The starting design was an 84-residue minibinder that lay with its first two helices against Csa5, a type I-A CRISPR-associated protein from Thermoprotei.

Target sequence: MQPVRYSGLSEDEVSAVRSVARGLSYFARERVYGYVDRIANAFSVTTLRQVLTEFLRDLKSEQDRGADVFMPSAKDVETFLRIAERDLSIAKVVASLALAYSWTPRKEQEEVPEEQEGGGK

Starting binder: PSSFAKEFLKKFKKLIKFKKKKGKKIPPEQIKQFKIAVKNFKSAIERGLFDTEEAKKIFDKMKELVKENPDLFGDNPELIKALD

Predicted starting complex, target first:
Amino acid sequence: MQPVRYSGLSEDEVSAVRSVARGLSYFARERVYGYVDRIANAFSVTTLRQVLTEFLRDLKSEQDRGADVFMPSAKDVETFLRIAERDLSIAKVVASLALAYSWTPRKEQEEVPEEQEGGGK
Amino acid sequence: PSSFAKEFLKKFKKLIKFKKKKGKKIPPEQIKQFKIAVKNFKSAIERGLFDTEEAKKIFDKMKELVKENPDLFGDNPELIKALD
Repeated sequence: MQPVRYSGLSEDEVSAVRSVARGLSYFARERVYGYVDRIANAFSVTTLRQVLTEFLRDLKSEQDRGADVFMPSAKDVETFLRIAERDLSIAKVVASLALAYSWTPRKEQEEVPEEQEGGGK
Repeated sequence: PSSFAKEFLKKFKKLIKFKKKKGKKIPPEQIKQFKIAVKNFKSAIERGLFDTEEAKKIFDKMKELVKENPDLFGDNPELIKALD
């Protein structure tokens, strides 16, 4: 199976990777769960799916407790897993992005576009 | 569209701005996390997931940022080497 190149990913696939990374970033700050490491080092898509299922249950639980989390959609998760079926190394990419997303507070991540909402420029 | 590598660099730059605003060094735990993230990205690049030339430019820029900000990163030759 050939490696997946970024230039070969559709807009939906790119969006799915970002979505999973944004959700996962919450647990990059809560290292006790170890989800970032477990996803980066998953040795099969079966293991990756299991870890993602656990991650999403815990993320939902945190959301229900009032945490400000980004919840990836089921569609984005499945899209990400289909990429991983082609090249498991995408799991390392999503883990790296999750760490990067955690480097600043989530609200600052979401409010990065402080420039004018001038979509017409 | 932006590549994942460009987005990674964007977040690294924001971390630098955030820490400079606070006047604080990056905690050792965050430096460790950064090294892990770089290692994972390099592994994906070596498998051909990213454009090699773009990736080189991005890592070179990150290396420059580390060298330009010793107040944040300290003297960290292993981090510089990791970005090679």

All structures and binding outcomes here are computational predictions, not measurements.

The binder's first helix set F4 into a hydrophobic patch around target V14, V17, V93 and L97, paired E7 with target R18, and gathered F8, F12 and L15 around target W103. Its second helix ran along target L99, S96 and K92, ending with a salt bridge from R47 to target D87. Each step mutated the best design so far, the template, and was compared with it.

The first step, F4L+K11Q+Q30K, ranked higher and became the template. L4 kept much of the hydrophobic patch but gave up target Y6 and L97, while Q11 stayed against target A100 and Y101 and left W103. On the second helix, Q30 had only grazed target W103, whereas K30 lay against it and hydrogen-bonded to its backbone. Lysine suits that double role, with a long hydrocarbon stem and a donor at its tip, though the gain belonged to the mutations as a set.

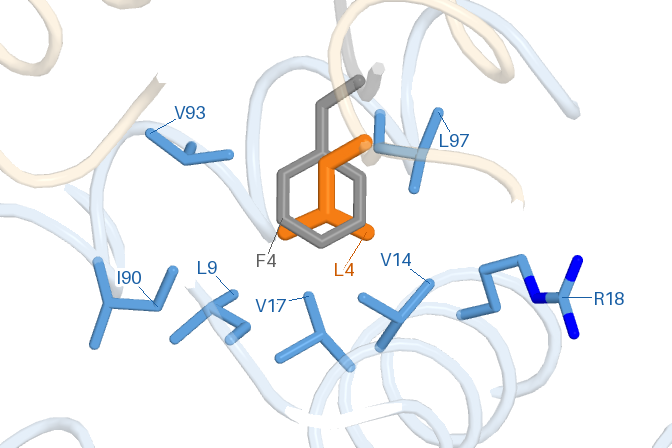
F4L among target L9, V14, V17, V93 and L97, with the old side chain in gray, the new one in orange and target residues in blue. Each close-up shows one of several predicted models, with close polar atoms joined by dashes; only those that persist from model to model count as bonds in the text.

F18V+R47H left the ranking about level, and the template stayed. Valine, late in the first helix, lost the phenylalanine's packing on target T104 and P105. H47 replaced the salt bridge to target D87 with a hydrogen bond and also rested on S89, suggesting that a full positive charge was dispensable here.

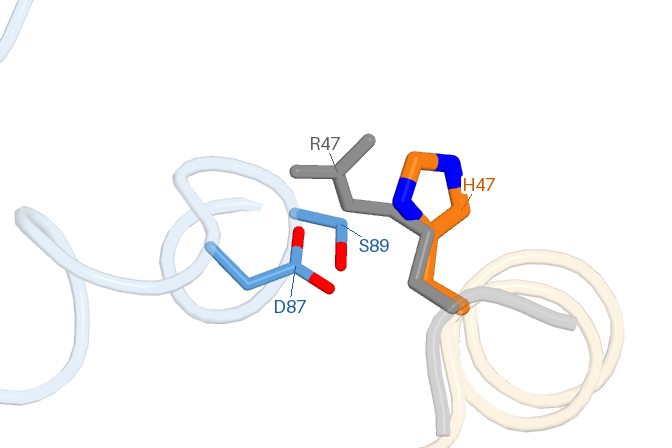
R47H beside target D87 and S89.

The calculation disfavored L4M+K17H+R47D. M4 traded target L9 for L97, and position 17 had no lasting contact in either form. D47 hydrogen-bonded to target S89 but brought a negative charge close to D87, making repulsion a plausible cause.

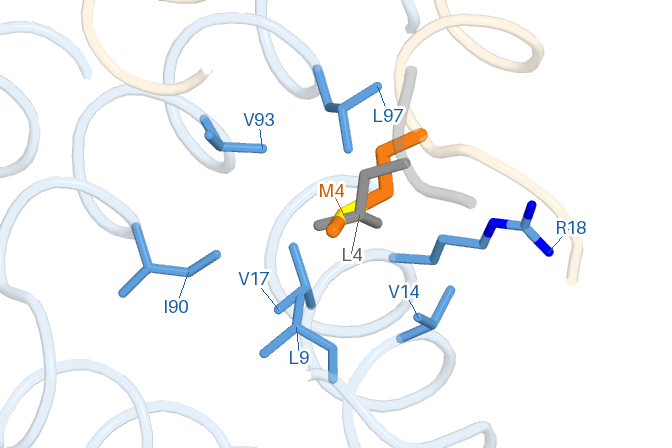
L4M near target L9, V14, V17, V93 and L97.

L4H+F34Y+D51E also ranked lower. H4 reached target Y6 and L97 but lost L9, V14 and V17, and its polar ring was probably a poor match for such greasy surroundings. Y34 still packed on target W103, while E51, in the loop after the second helix, let go of target Y6.

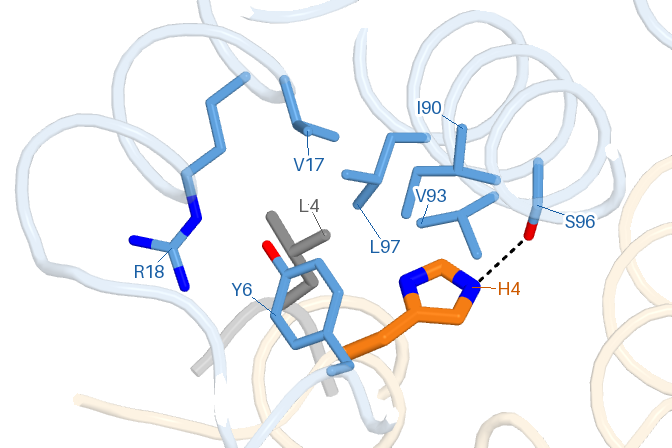
L4H near target Y6, V17, V93 and L97.

Q11K+K30G+R47K fell below the template. K11 touched the same target residues as glutamine had, and K47 packed on target S89 without bridging to D87. G30 lost both the packing and the hydrogen bond at target W103. Glycine also tends to destabilize helices, so it was a reasonable suspect.

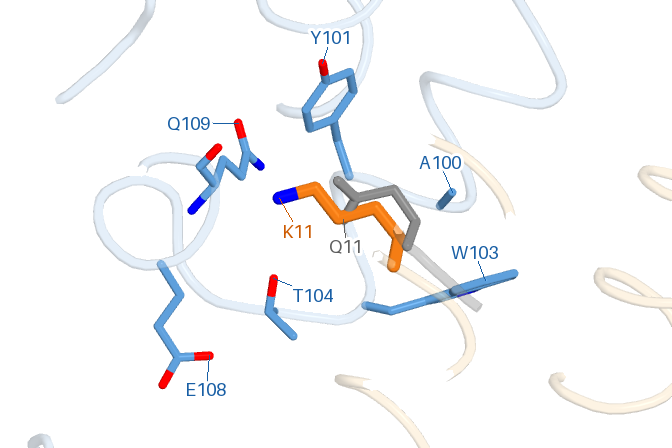
Q11K beside target A100, Y101 and W103.

E7L+L15N+A37V was disfavored. L7 still lay against target R18 but could form neither the salt bridge nor the hydrogen bond to Y101. V37 added contact with target L99. N15 bonded to the backbone of target A100, yet binder F8 and F12 both came off W103, so a thinner hydrophobic cover on the tryptophan may have contributed.

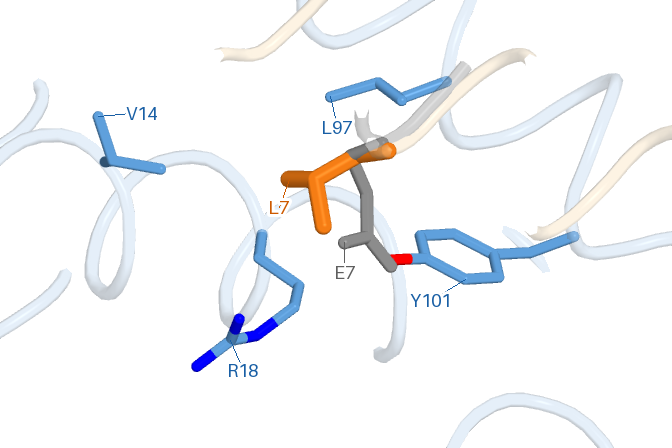
E7L near target R18, L97 and Y101.

K19Y+S43E ranked higher and was carried forward. Position 19, on the first helix, made no sustained target contact before or after, and E43, on the second, only brushed target K92. An acid near that lysine might have offered some attraction, but the contacts did not explain the gain.

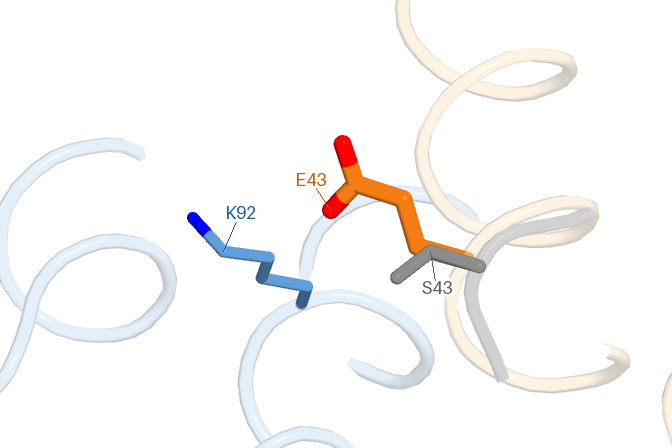
S43E beside target K92.

The calculation favored P1S+R47N+T52P, which became the next template. N47 hydrogen-bonded to target S89, where arginine had been resting on D87. S1 at the N-terminus and P52 in the third helix touched the target only lightly. Nearby, binder E43 settled against target K92 and binder I36 against L99, hinting at a better-seated second helix.

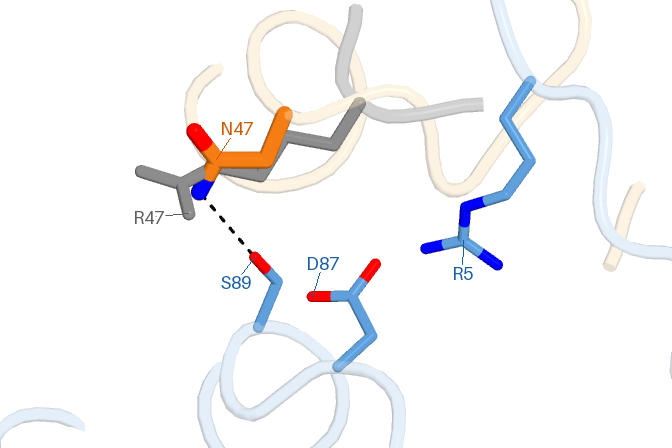
R47N near target D87 and S89.

S1Q+Q33K ranked far lower. Position 1 remained marginal. In the second helix, K33 kept its packing on target L99 but exchanged the hydrogen bond to W103 for one to the backbone of A28. Glutamine can both accept and donate hydrogen bonds, whereas lysine only donates and adds a charge. That may have mattered, though the drop was large for so modest a change in contacts.

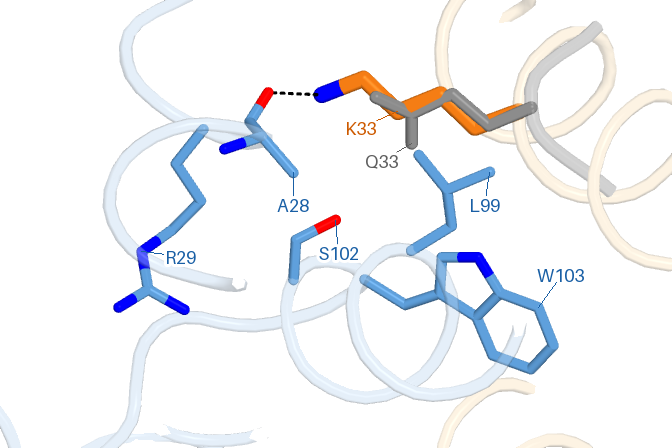
Q33K among target A28, L99 and W103.

F8R+K20R+F34V was strongly disfavored. F8 had packed on target A100 and W103, and arginine instead hydrogen-bonded to S96 and the backbone of V93. V34 still touched target W103, R20 stayed clear of the interface, and binder K30 and Q33 found new bonding partners. Placing a charge in a largely nonpolar region probably cost more than the new hydrogen bonds returned.

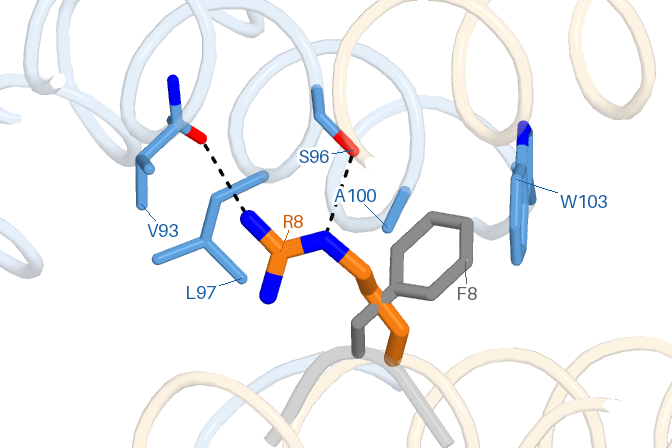
F8R near target V93, S96, A100 and W103.

E7R+A37I+D51Y ranked lower. R7 turned the salt bridge with target R18 into a meeting of like charges and lost Y101. I37 reached further, to target A100 and W103, but its backbone no longer bonded to S96, and Y51 only skimmed target Y6. Charge repulsion and crowding by the branched isoleucine were both possible causes.

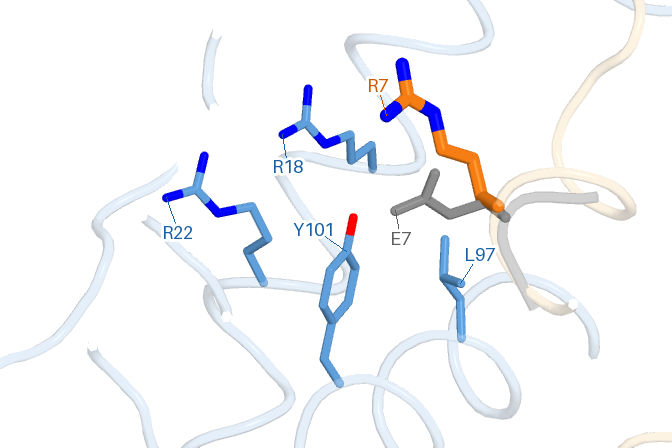
E7R near target R18, L97 and Y101.

F8V+F12L made no clear difference, so the template was kept. Both smaller side chains largely withdrew from target W103, while binder Q11 gained a hydrogen bond to target Q109 and binder N40 one to S96. These may have compensated. In any case, the design tolerated losing both rings when the replacements were nonpolar.

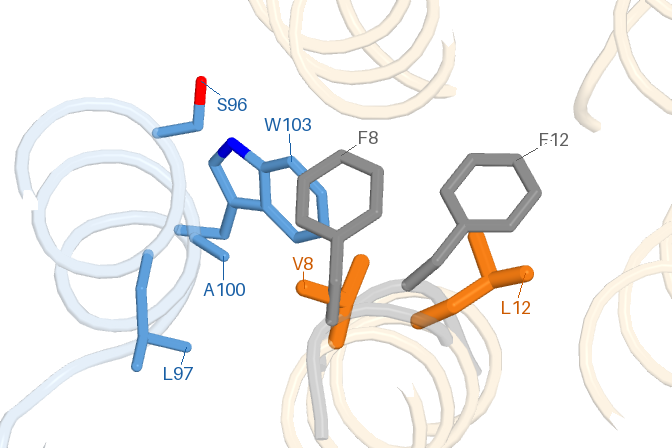
F8V+F12L near target L97, A100 and W103.

E7D+F18Y ranked about the same and was not adopted. The shorter D7 preserved the salt bridge with target R18 but no longer reached L97 or Y101. Y18 kept the ring's packing on target T104 and P105 and added E108.

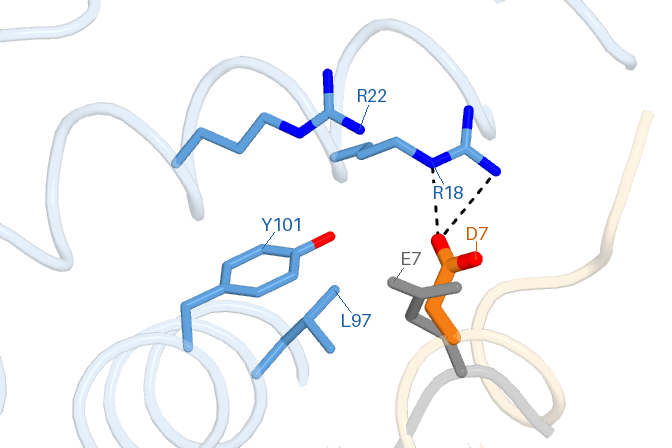
E7D near target R18, L97 and Y101.

E7Y+A37Q+F50I was likewise roughly a tie, leaving the template in place, although the binder shifted on the target. Y7 packed on target V14 and R18 without a salt bridge, Q37 bonded to the backbone of target S96 and reached W103, and I50 in the loop lost target V93. Binder K30 also left target W103. Neither the R18 salt bridge nor the K30 contact was essential in this altered pose.

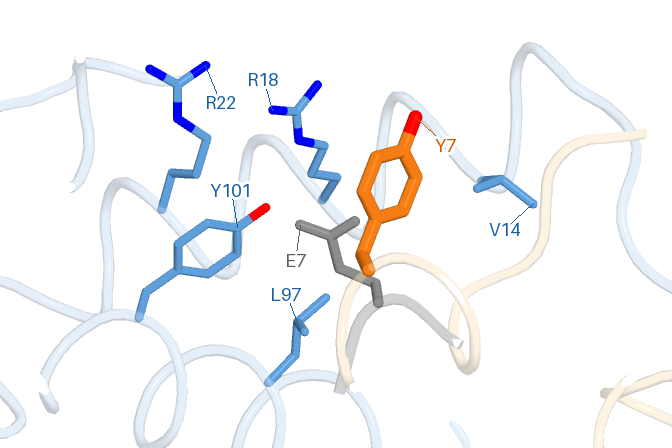
E7Y near target V14, R18 and Y101.

The calculation disfavored F41Y+A44V, both in the second helix. F41 had packed on target V93 and S96, but tyrosine scarcely touched S96 and lost V93. V44 pressed on target S89, K92 and V93, which alanine had at most grazed. The added hydroxyl and methyl groups may have been too much for a close-fitting stretch.

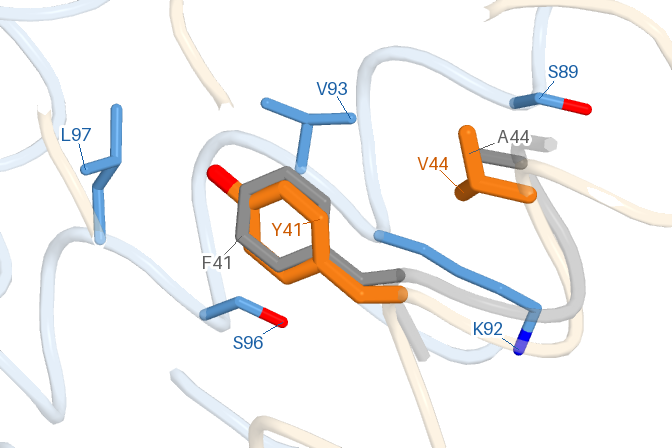
F41Y+A44V near target S89, K92, V93 and S96.

L4F+E43G ranked lower. The restored F4 added target Y6 and L9 to the leucine's contacts, while G43 lost the packing and salt bridge that the template's glutamate made with target K92. The wider reach at position 4 was not enough, perhaps because glycine both removed the charge pair and loosened the helix.

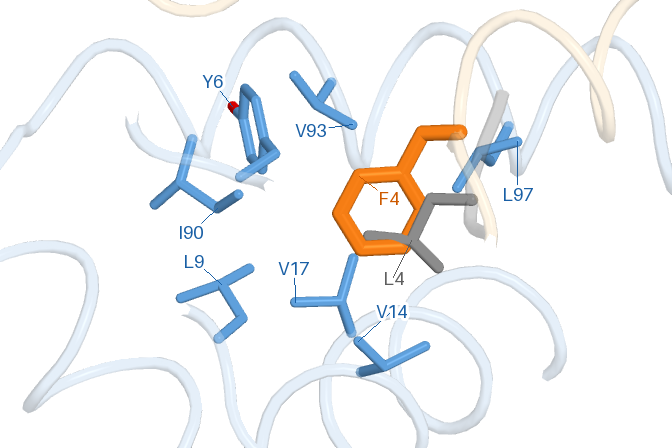
L4F among target Y6, L9, V14, V17, V93 and L97.

F8W+K14L was disfavored. Despite its size, W8 made only glancing contact with target A100 and W103, where phenylalanine had packed properly, suggesting that the larger ring did not fit. L14, further along the first helix, packed on target Q109.

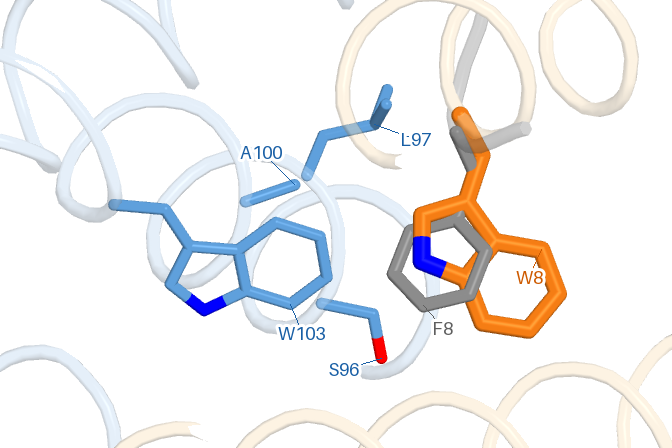
F8W near target L97, A100 and W103.

The best design overall was the template from the eighth step, carrying P1S+F4L+K11Q+K19Y+Q30K+S43E+R47N+T52P. It ranked far higher than the start, and its interface was predicted with confidence.

Final binder: SSSLAKEFLKQFKKLIKFYKKKGKKIPPEKIKQFKIAVKNFKEAIENGLFDPEEAKKIFDKMKELVKENPDLFGDNPELIKALD

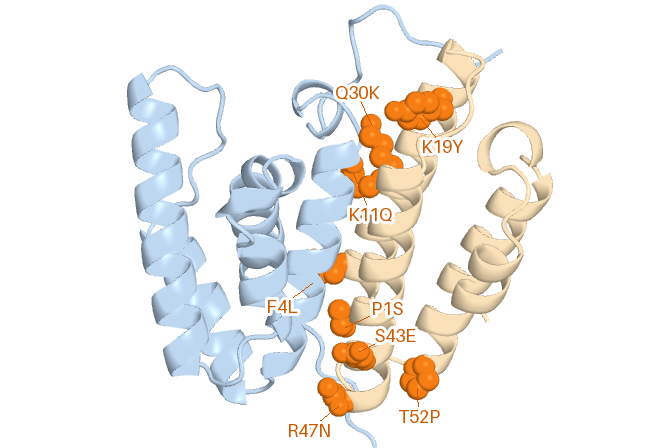
The whole final complex, with the target in pale blue, the binder in pale orange and side chains that differ from the start as orange spheres.

Because mutations always came in groups, the lessons for single positions are inferences. The predictions favored two nonpolar anchors: leucine at binder position 4 for the patch of target V14, V17, V93 and L97, and a cover for target W103 from binder F8, F12, L15 and F34, with some room for smaller nonpolar residues at 8 and 12. Along the second helix, they favored small residues at 37 and 44, though glutamine at 37 was tolerated in a shifted pose, and phenylalanine at 41 against target V93 and S96.

Around these, the predictions favored matched polar partners: an acid at binder position 7 for target R18, with tyrosine a possible alternative, K30 and Q33 for target W103, E43 for target K92, and a neutral hydrogen-bonding residue at 47 near target D87 and S89. Designs ranked lower when they placed like charges beside target R18 or D87, histidine at 4, arginine or tryptophan at 8, lysine at 33, branched side chains at 37 or 44, or glycine in the second helix.